# A nanobody against a Parabacteroides DUF4248 protein

The target, a DUF4248 domain-containing protein from Parabacteroides: MEQKAFVIRAYGVGELAGLYNPHLSHRGAVMQLRRWINHHGILKEKLAALGYHPGIRCFTPKQVACIVEHLGEP

The starting nanobody: QVQLVETGGGLVQAGGSLRLSCAASGNISSSSVMGWYRQAPGKQRELVAAIKNPLLITYADSVQGRFTISRDNAKNAVYLQMNSLTPEDTAVYFCNAIQWDWSPYPKLYKYWGQGTQVTVSS

Structure prediction before any mutation:
Amino acid sequence: MEQKAFVIRAYGVGELAGLYNPHLSHRGAVMQLRRWINHHGILKEKLAALGYHPGIRCFTPKQVACIVEHLGEP
Amino acid sequence: QVQLVETGGGLVQAGGSLRLSCAASGNISSSSVMGWYRQAPGKQRELVAAIKNPLLITYADSVQGRFTISRDNAKNAVYLQMNSLTPEDTAVYFCNAIQWDWSPYPKLYKYWGQGTQVTVSS
Repeated sequence: MEQKAFVIRAYGVGELAGLYNPHLSHRGAVMQLRRWINHHGILKEKLAALGYHPGIRCFTPKQVACIVEHLGEP
Repeated sequence: QVQLVETGGGLVQAGGSLRLSCAASGNISSSSVMGWYRQAPGKQRELVAAIKNPLLITYADSVQGRFTISRDNAKNAVYLQMNSLTPEDTAVYFCNAIQWDWSPYPKLYKYWGQGTQVTVSS
């Protein structure tokens, strides 16, 4: 039985990026997640409304939920 | 257990195209990351392309614009369309799958195929 799905909570940007891209380097994973956000216009707009900008170090739980809604769980 | 079987390798002239296929069997999650790595003689295995879903795709810089990865979740299959091939693309190509198990702690599972040879002649 598949038990728990990914937990919605605050994540460091590098932490979440590593969960989406576990086979990339830390820097590569962060760059790839940012690229996906930037190319997903609706996601980018909604995250900005939630306080996102490229310089943040952590995603809030609301921001993580938004990411998962548009990109799927890691 | 997950098993991965690659097909579609072979010999092709420079400038040509090949399509690799990888069928997965066993208990693979739709949230897994599937992809292709390659290893040329005397070199380390390197990522070529990875896909979770059509929005979440990664390409190595050296293949960007020439290769296209796609995934069919109903068939548990991943494909690599390789266009504009050059001799530098010659390698054994390995199918790969990576998935998380979240309970009770996150644990990452990695699976590899046996590889298929791609040879690009000049």

The site combines helical residues of the target (Gly18 to Tyr20, Gln32, Trp36, Leu71) with loops: Glu2 to Phe6, Asn21 to Leu24, and Gly72 to Pro74 at the chain's end. The nanobody initially meets it through CDR2 and CDR3. Numbering is sequential along each chain, with no antibody scheme.

All structures and binding outcomes here are computed, not measured. Each variant is built on, and compared with, the best so far, which we call the working design.

## 1. L56I

The binder's Leu56, in CDR2, packs against the target's Tyr20, Trp36 and Leu71. Relative to the starting design, L56I makes a far poorer predicted binder, with no reliable pose. Isoleucine is just as hydrophobic but branches nearer the backbone, so shape probably matters here.

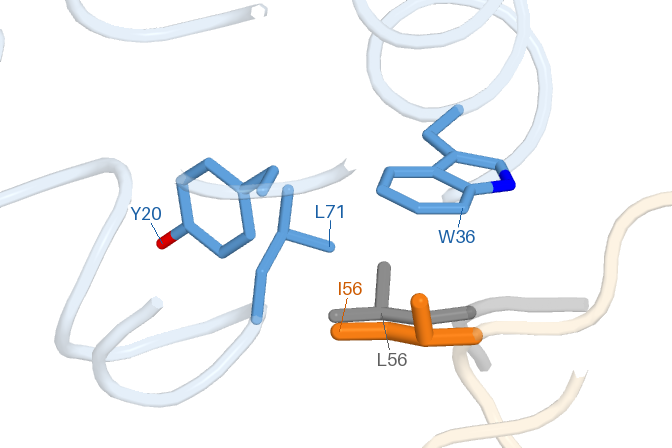
L56I beside the target's Tyr20, Trp36 and Leu71, with the old side chain gray, the new one orange and target residues blue. The close-ups each come from a single predicted structure, whose polar contacts are dashed; the text goes by what most predictions agree on, which may be fewer bonds.

## 2. K52N + L55G + W100R

In CDR2, Lys52 hydrogen-bonds to the target's Glu73 backbone and lies against Pro74, while Leu55 touches the target's His40. CDR3's Trp100 packs on the target's Leu19 and bonds to its backbone. This variant is predicted to engage the target much less tightly. It finds no convincing pose, and this result alone cannot assign blame.

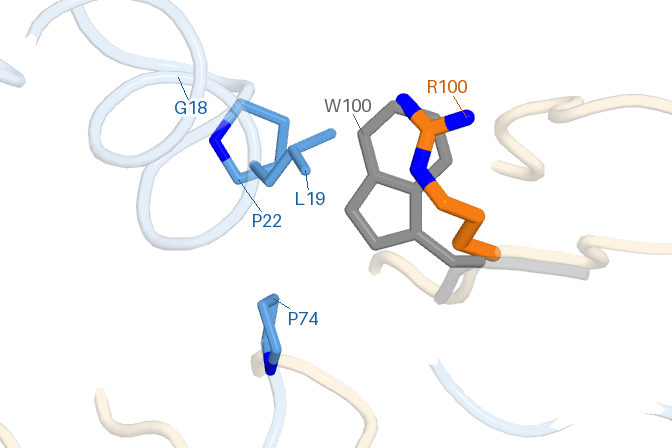
W100R overlaid on the earlier pose, near the target's Leu19, Pro22 and Pro74.

## 3. K52N + W100R + D101R

Lys52 and Trp100 start with the same contacts, and CDR3's Asp101 has no stable partner. Predicted affinity increases, and this becomes the working design. Arg100 preserves both interactions with Leu19, while Asn52 and Arg101 make no lasting contact. The binder's Val33 and Ala50 now meet the target's Pro22 and His23, respectively, which may contribute.

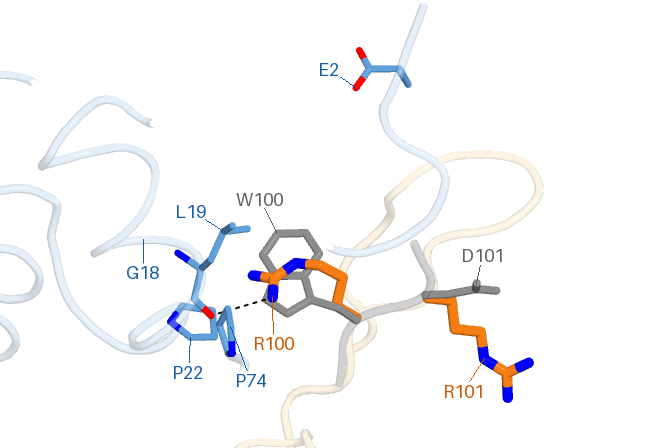
W100R and D101R near the target's Glu2, Leu19 and Pro74.

## 4. K110D

Lys110, in CDR3, has no persistent target contact. If we introduce K110D, the model gives much looser binding and no dependable pose. Contacts do not explain this; the charge reversal might disturb the loop or repel acidic target residues.

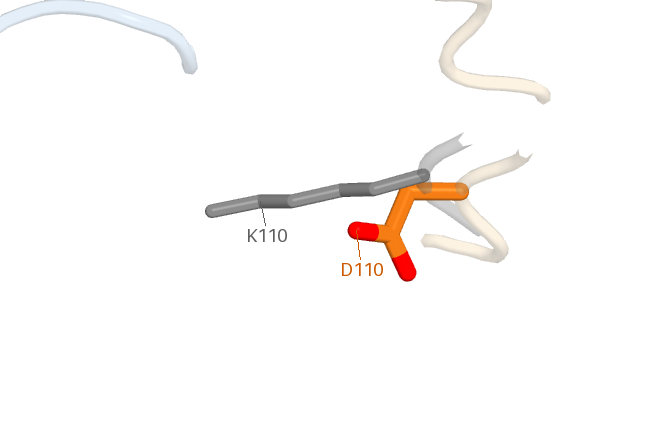
K110D, with no target residue close enough to draw.

## 5. L55G

The binder's Leu55 now only grazes the target's Trp36, His70 and Leu71. The prediction for L55G is enhanced binding, so we keep it. Gly55 has no steady contact, but the binder's Pro54 gains the target's Tyr20, and its Asn53 moves its hydrogen bond from the Leu71 backbone to that of Pro74. Glycine's flexibility may let CDR2 settle.

This design differs from variant 2 only by D101R, so that mutation matters greatly in this background, perhaps through charge or loop shape.

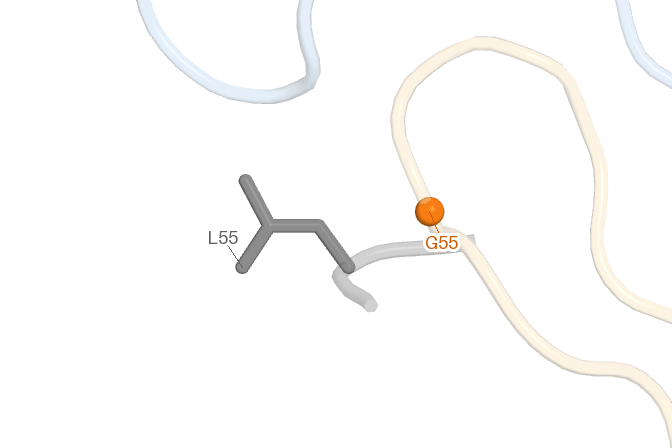
L55G, with the old binder overlaid on the new pose and no target residue close enough to draw.

## 6. N53A + I98L + S103N

Asn53 bonds to and packs against the target's Pro74. In CDR3, Ile98 rests on the target's Pro22 and His23, and Ser103 brushes Gln3. Together these mutations make a poorer predicted binder than the working design. Leu98 keeps its partners, Asn103 skims Met1, and Ala53 hardly reaches Glu73 and Pro74. The lost hydrogen bond is a plausible cause, though it is not isolated.

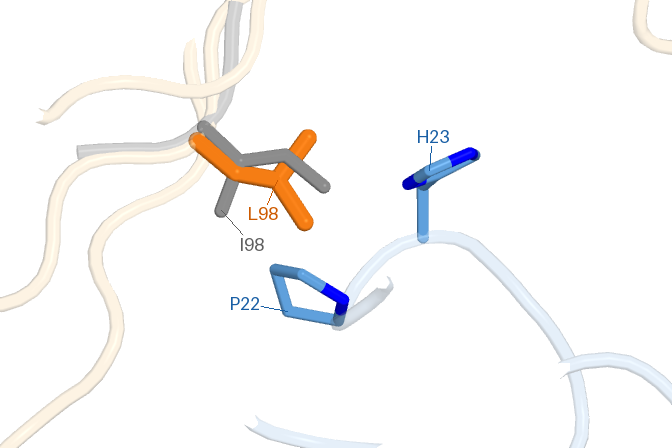
I98L against the target's Pro22 and His23.

## 7. N53A + P54L + W102F

Asn53 holds the target's Pro74, Pro54 lies against Tyr20 and Gly72 to Pro74, and CDR3's Trp102 covers the target's Gln3 and Lys4. The variant is expected to bind much less tightly, and no reliable pose emerges. Losing an amide, a rigid proline and a broad indole at once may weaken both loops' hold.

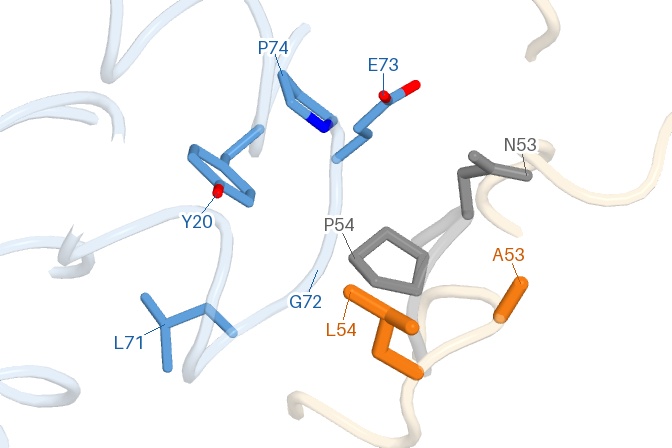
P54L and N53A beside the target's Tyr20 and Leu71 to Pro74.

## 8. S32A + P106L + L108Q

CDR1's Ser32 and CDR3's Pro106 have no steady partners, while Leu108 packs on the target's Pro22. Computed affinity increases, and all three mutations carry forward. Ala32 still has no stable contact, Leu106 grazes the target's Leu19, and Gln108 lightly touches Gly18 and Pro22. The binder's Arg100 stops packing on Leu19. These contacts do not account for the gain.

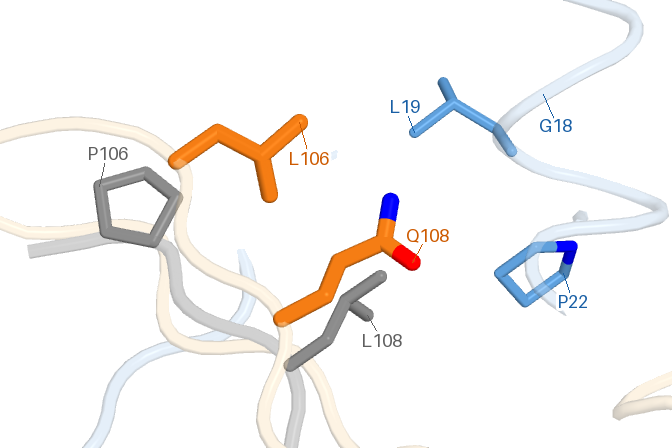
L108Q and P106L near the target's Gly18, Leu19 and Pro22.

## 9. S29E + S31W + N52Y

CDR1's Ser29 and Ser31 make no lasting contact, while Asn52 by now hydrogen-bonds to the target's Tyr20 backbone. With these mutations we see far looser predicted binding and no credible pose. Tyrosine may be too large to reproduce that bond, but either CDR1 change could share the blame.

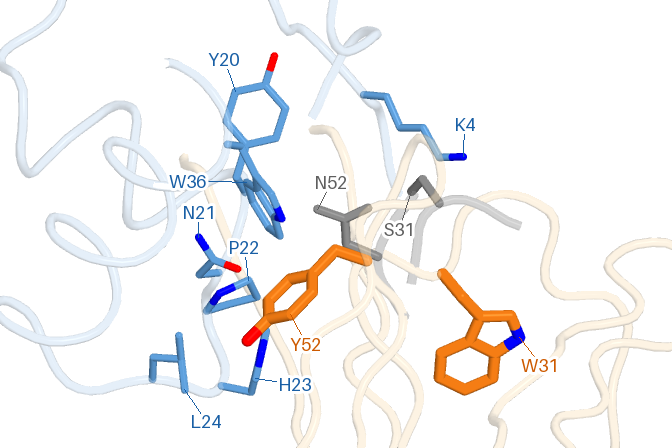
N52Y and S31W overlaid on the earlier pose, near the target's Lys4 and Tyr20 to Leu24.

## 10. I98R

The binder's Ile98 sits against the target's Pro22 and His23. The model's verdict on I98R is sharply reduced binding, without a settled pose. A long, charged side chain probably fits badly where a compact hydrocarbon met these rings.

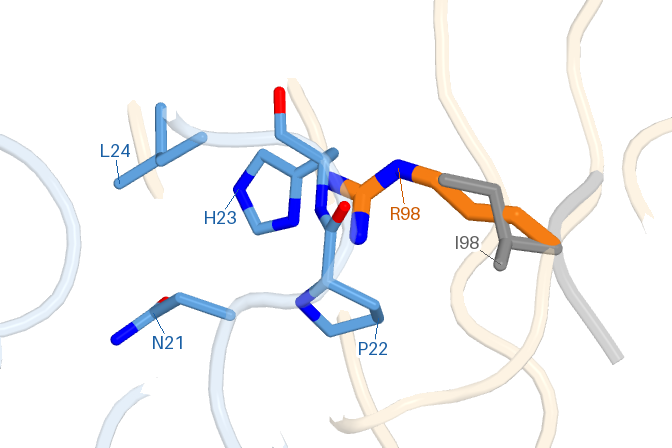
I98R overlaid on the earlier pose, beside the target's Asn21 to Leu24.

## 11. L56Y

The binder's Leu56 still contacts the target's Tyr20, Trp36 and Leu71. Against the working design, L56Y makes a far poorer predicted binder. Tyr56 keeps Trp36 and Leu71 but loses Tyr20. The binder's Val33 and Ile98 also release His23, and Pro54 releases Gly72. As with isoleucine, the shape seems unsuitable, and here the misfit spreads across the interface.

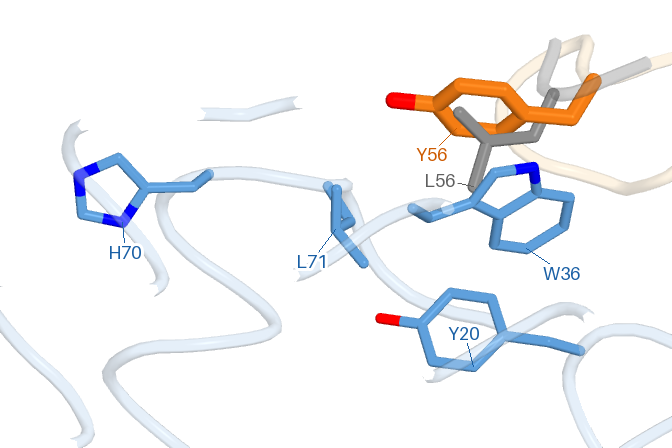
L56Y among the target's Tyr20, Trp36, His70 and Leu71.

## 12. S31V + L56P + R100Q

Ser31 has no steady partner, Leu56 occupies its hydrophobic patch, and Arg100 hydrogen-bonds to the target's backbone at Leu19 and Pro74. This variant engages far less tightly in the model and has no reliable pose. Proline is suspect, given the sensitivity of position 56, but glutamine also lacks arginine's reach and charge.

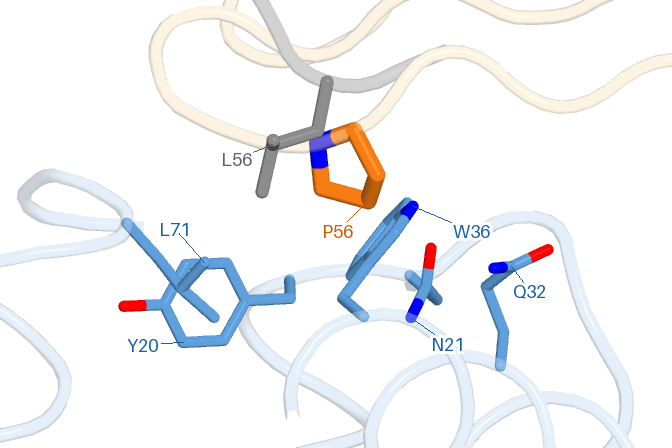
L56P overlaid on the earlier pose, near the target's Tyr20, Trp36 and Leu71.

## 13. R100W

The binder's Arg100 bridges the target's Leu19 and Pro74 backbones. On restoring the original tryptophan, predicted affinity decreases. Trp100 packs on Leu19 and Pro22 but makes neither hydrogen bond, suggesting that packing cannot replace the bridge.

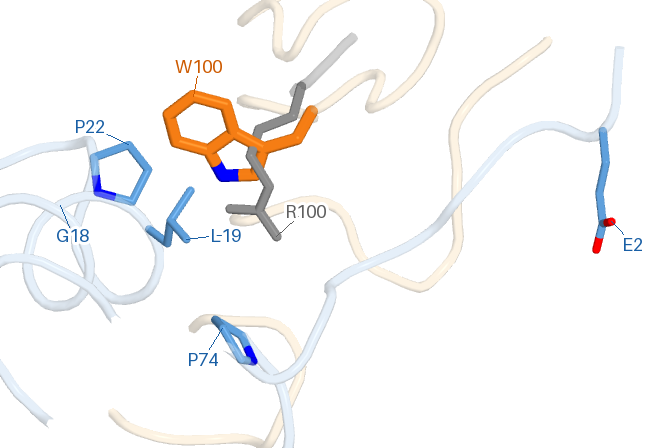
R100W near the target's Leu19, Pro22 and Pro74.

## 14. R100Y

We start from the same Arg100 bridge. If we introduce R100Y, modelled binding is looser. Tyr100 bonds to the target's Gly18 and Leu19 backbones and packs on Leu19 and Pro22, so hydrogen bonding alone is not enough. Both aromatics lack the positive charge and the link to Pro74, which likely explains arginine's advantage.

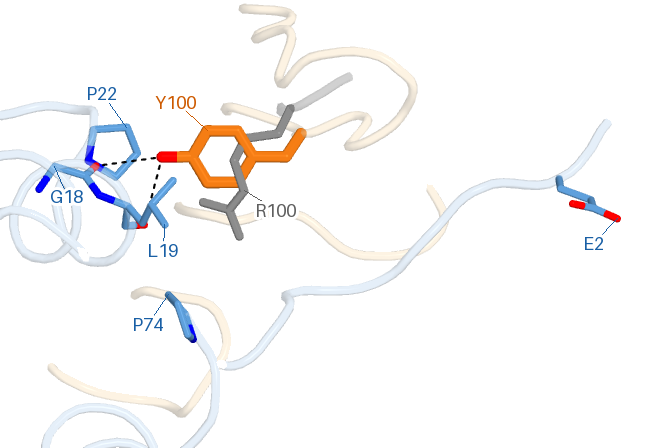
R100Y near the target's Gly18, Leu19, Pro22 and Pro74.

## 15. S31I

Ser31, in CDR1, has no persistent target contact. The prediction for S31I is enhanced binding, and it joins the working design. Ile31 has no steady partner either, so the effect is probably indirect. The binder's Arg100 packs on the target's Leu19 again and Ser103 gains a hydrogen bond to Glu2, although Asn53 loses its bond to Pro74.

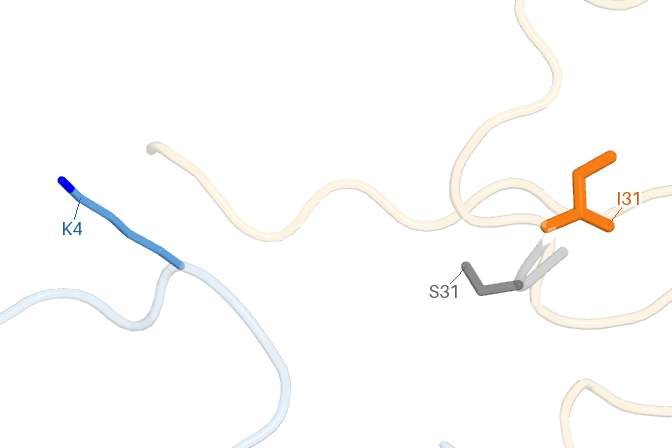
S31I near the target's Lys4.

## 16. V33H + L56M + W102I

CDR1's Val33 contacts the target's Pro22 and His23, Leu56 holds its usual patch, and Trp102 spans the target's Gln3 to Phe6 and Leu19. The combination makes a far poorer predicted binder, and the pose shifts. His33 loses His23, Met56 loses Tyr20 and Ile102 loses Leu19. The binder's Arg100 also leaves Leu19, and Ser103 leaves Glu2.

New hydrogen bonds, from the binder's Thr58 to Asn21 and its Asn96 to His23, and a salt bridge from Arg100 to Glu73 apparently cannot compensate.

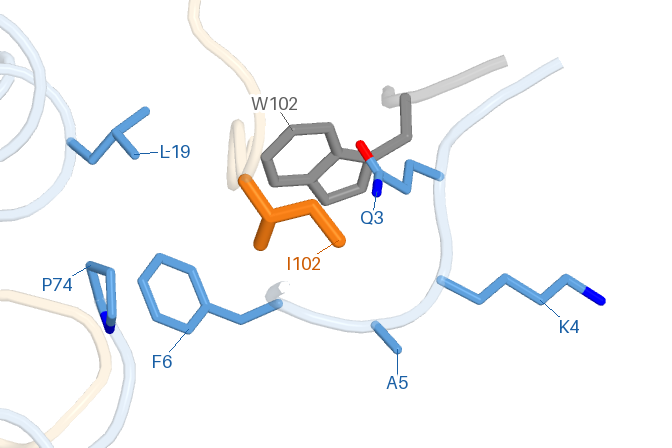
W102I near the target's Gln3 to Phe6 and Leu19, with the old binder overlaid on the new pose.

## What this target wants

The best design is variant 15, carrying S31I + S32A + K52N + L55G + W100R + D101R + P106L + L108Q. It is predicted to bind far better than the start, with a confidently modelled interface.

Its sequence: QVQLVETGGGLVQAGGSLRLSCAASGNISSIAVMGWYRQAPGKQRELVAAINNPGLITYADSVQGRFTISRDNAKNAVYLQMNSLTPEDTAVYFCNAIQRRWSPYLKQYKYWGQGTQVTVSS

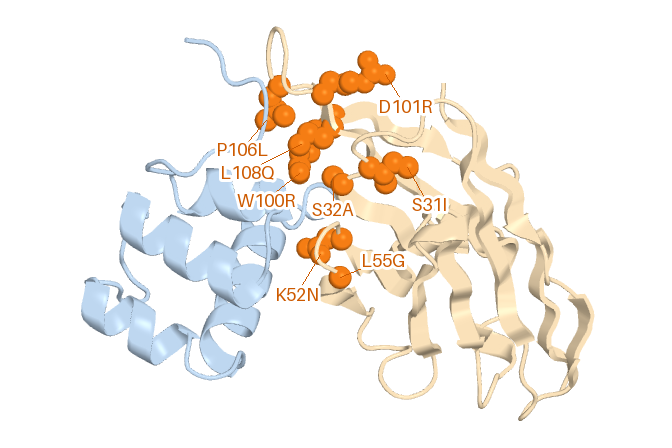
The final complex, with the target pale blue, the binder pale orange and side chains that differ from the start as orange spheres.

The predictions favor leucine at binder position 56, against the target's Tyr20, Trp36 and Leu71, and arginine at 100, linking the Leu19 and Pro74 backbones. They also favor nonpolar packing around the target's Pro22 and His23, supplied by the binder's Val33, Leu47, Ala50 and Ile98.

The best model further uses Trp102 across the target's Gln3 to Phe6 and Leu19, Pro54 against Tyr20, and the small polar Asn52, Asn53 and Ser103 to bond with Tyr20, Glu73 and Glu2, respectively. These positions were only changed in combinations, so their individual requirements are less certain. The binder's Ile31, Gly55 and Arg101 appear to help without steady contact.

The predictions argue against reshaping Leu56, placing arginine at 98, replacing Arg100 with tryptophan or tyrosine, and having aspartate at 101 or 110.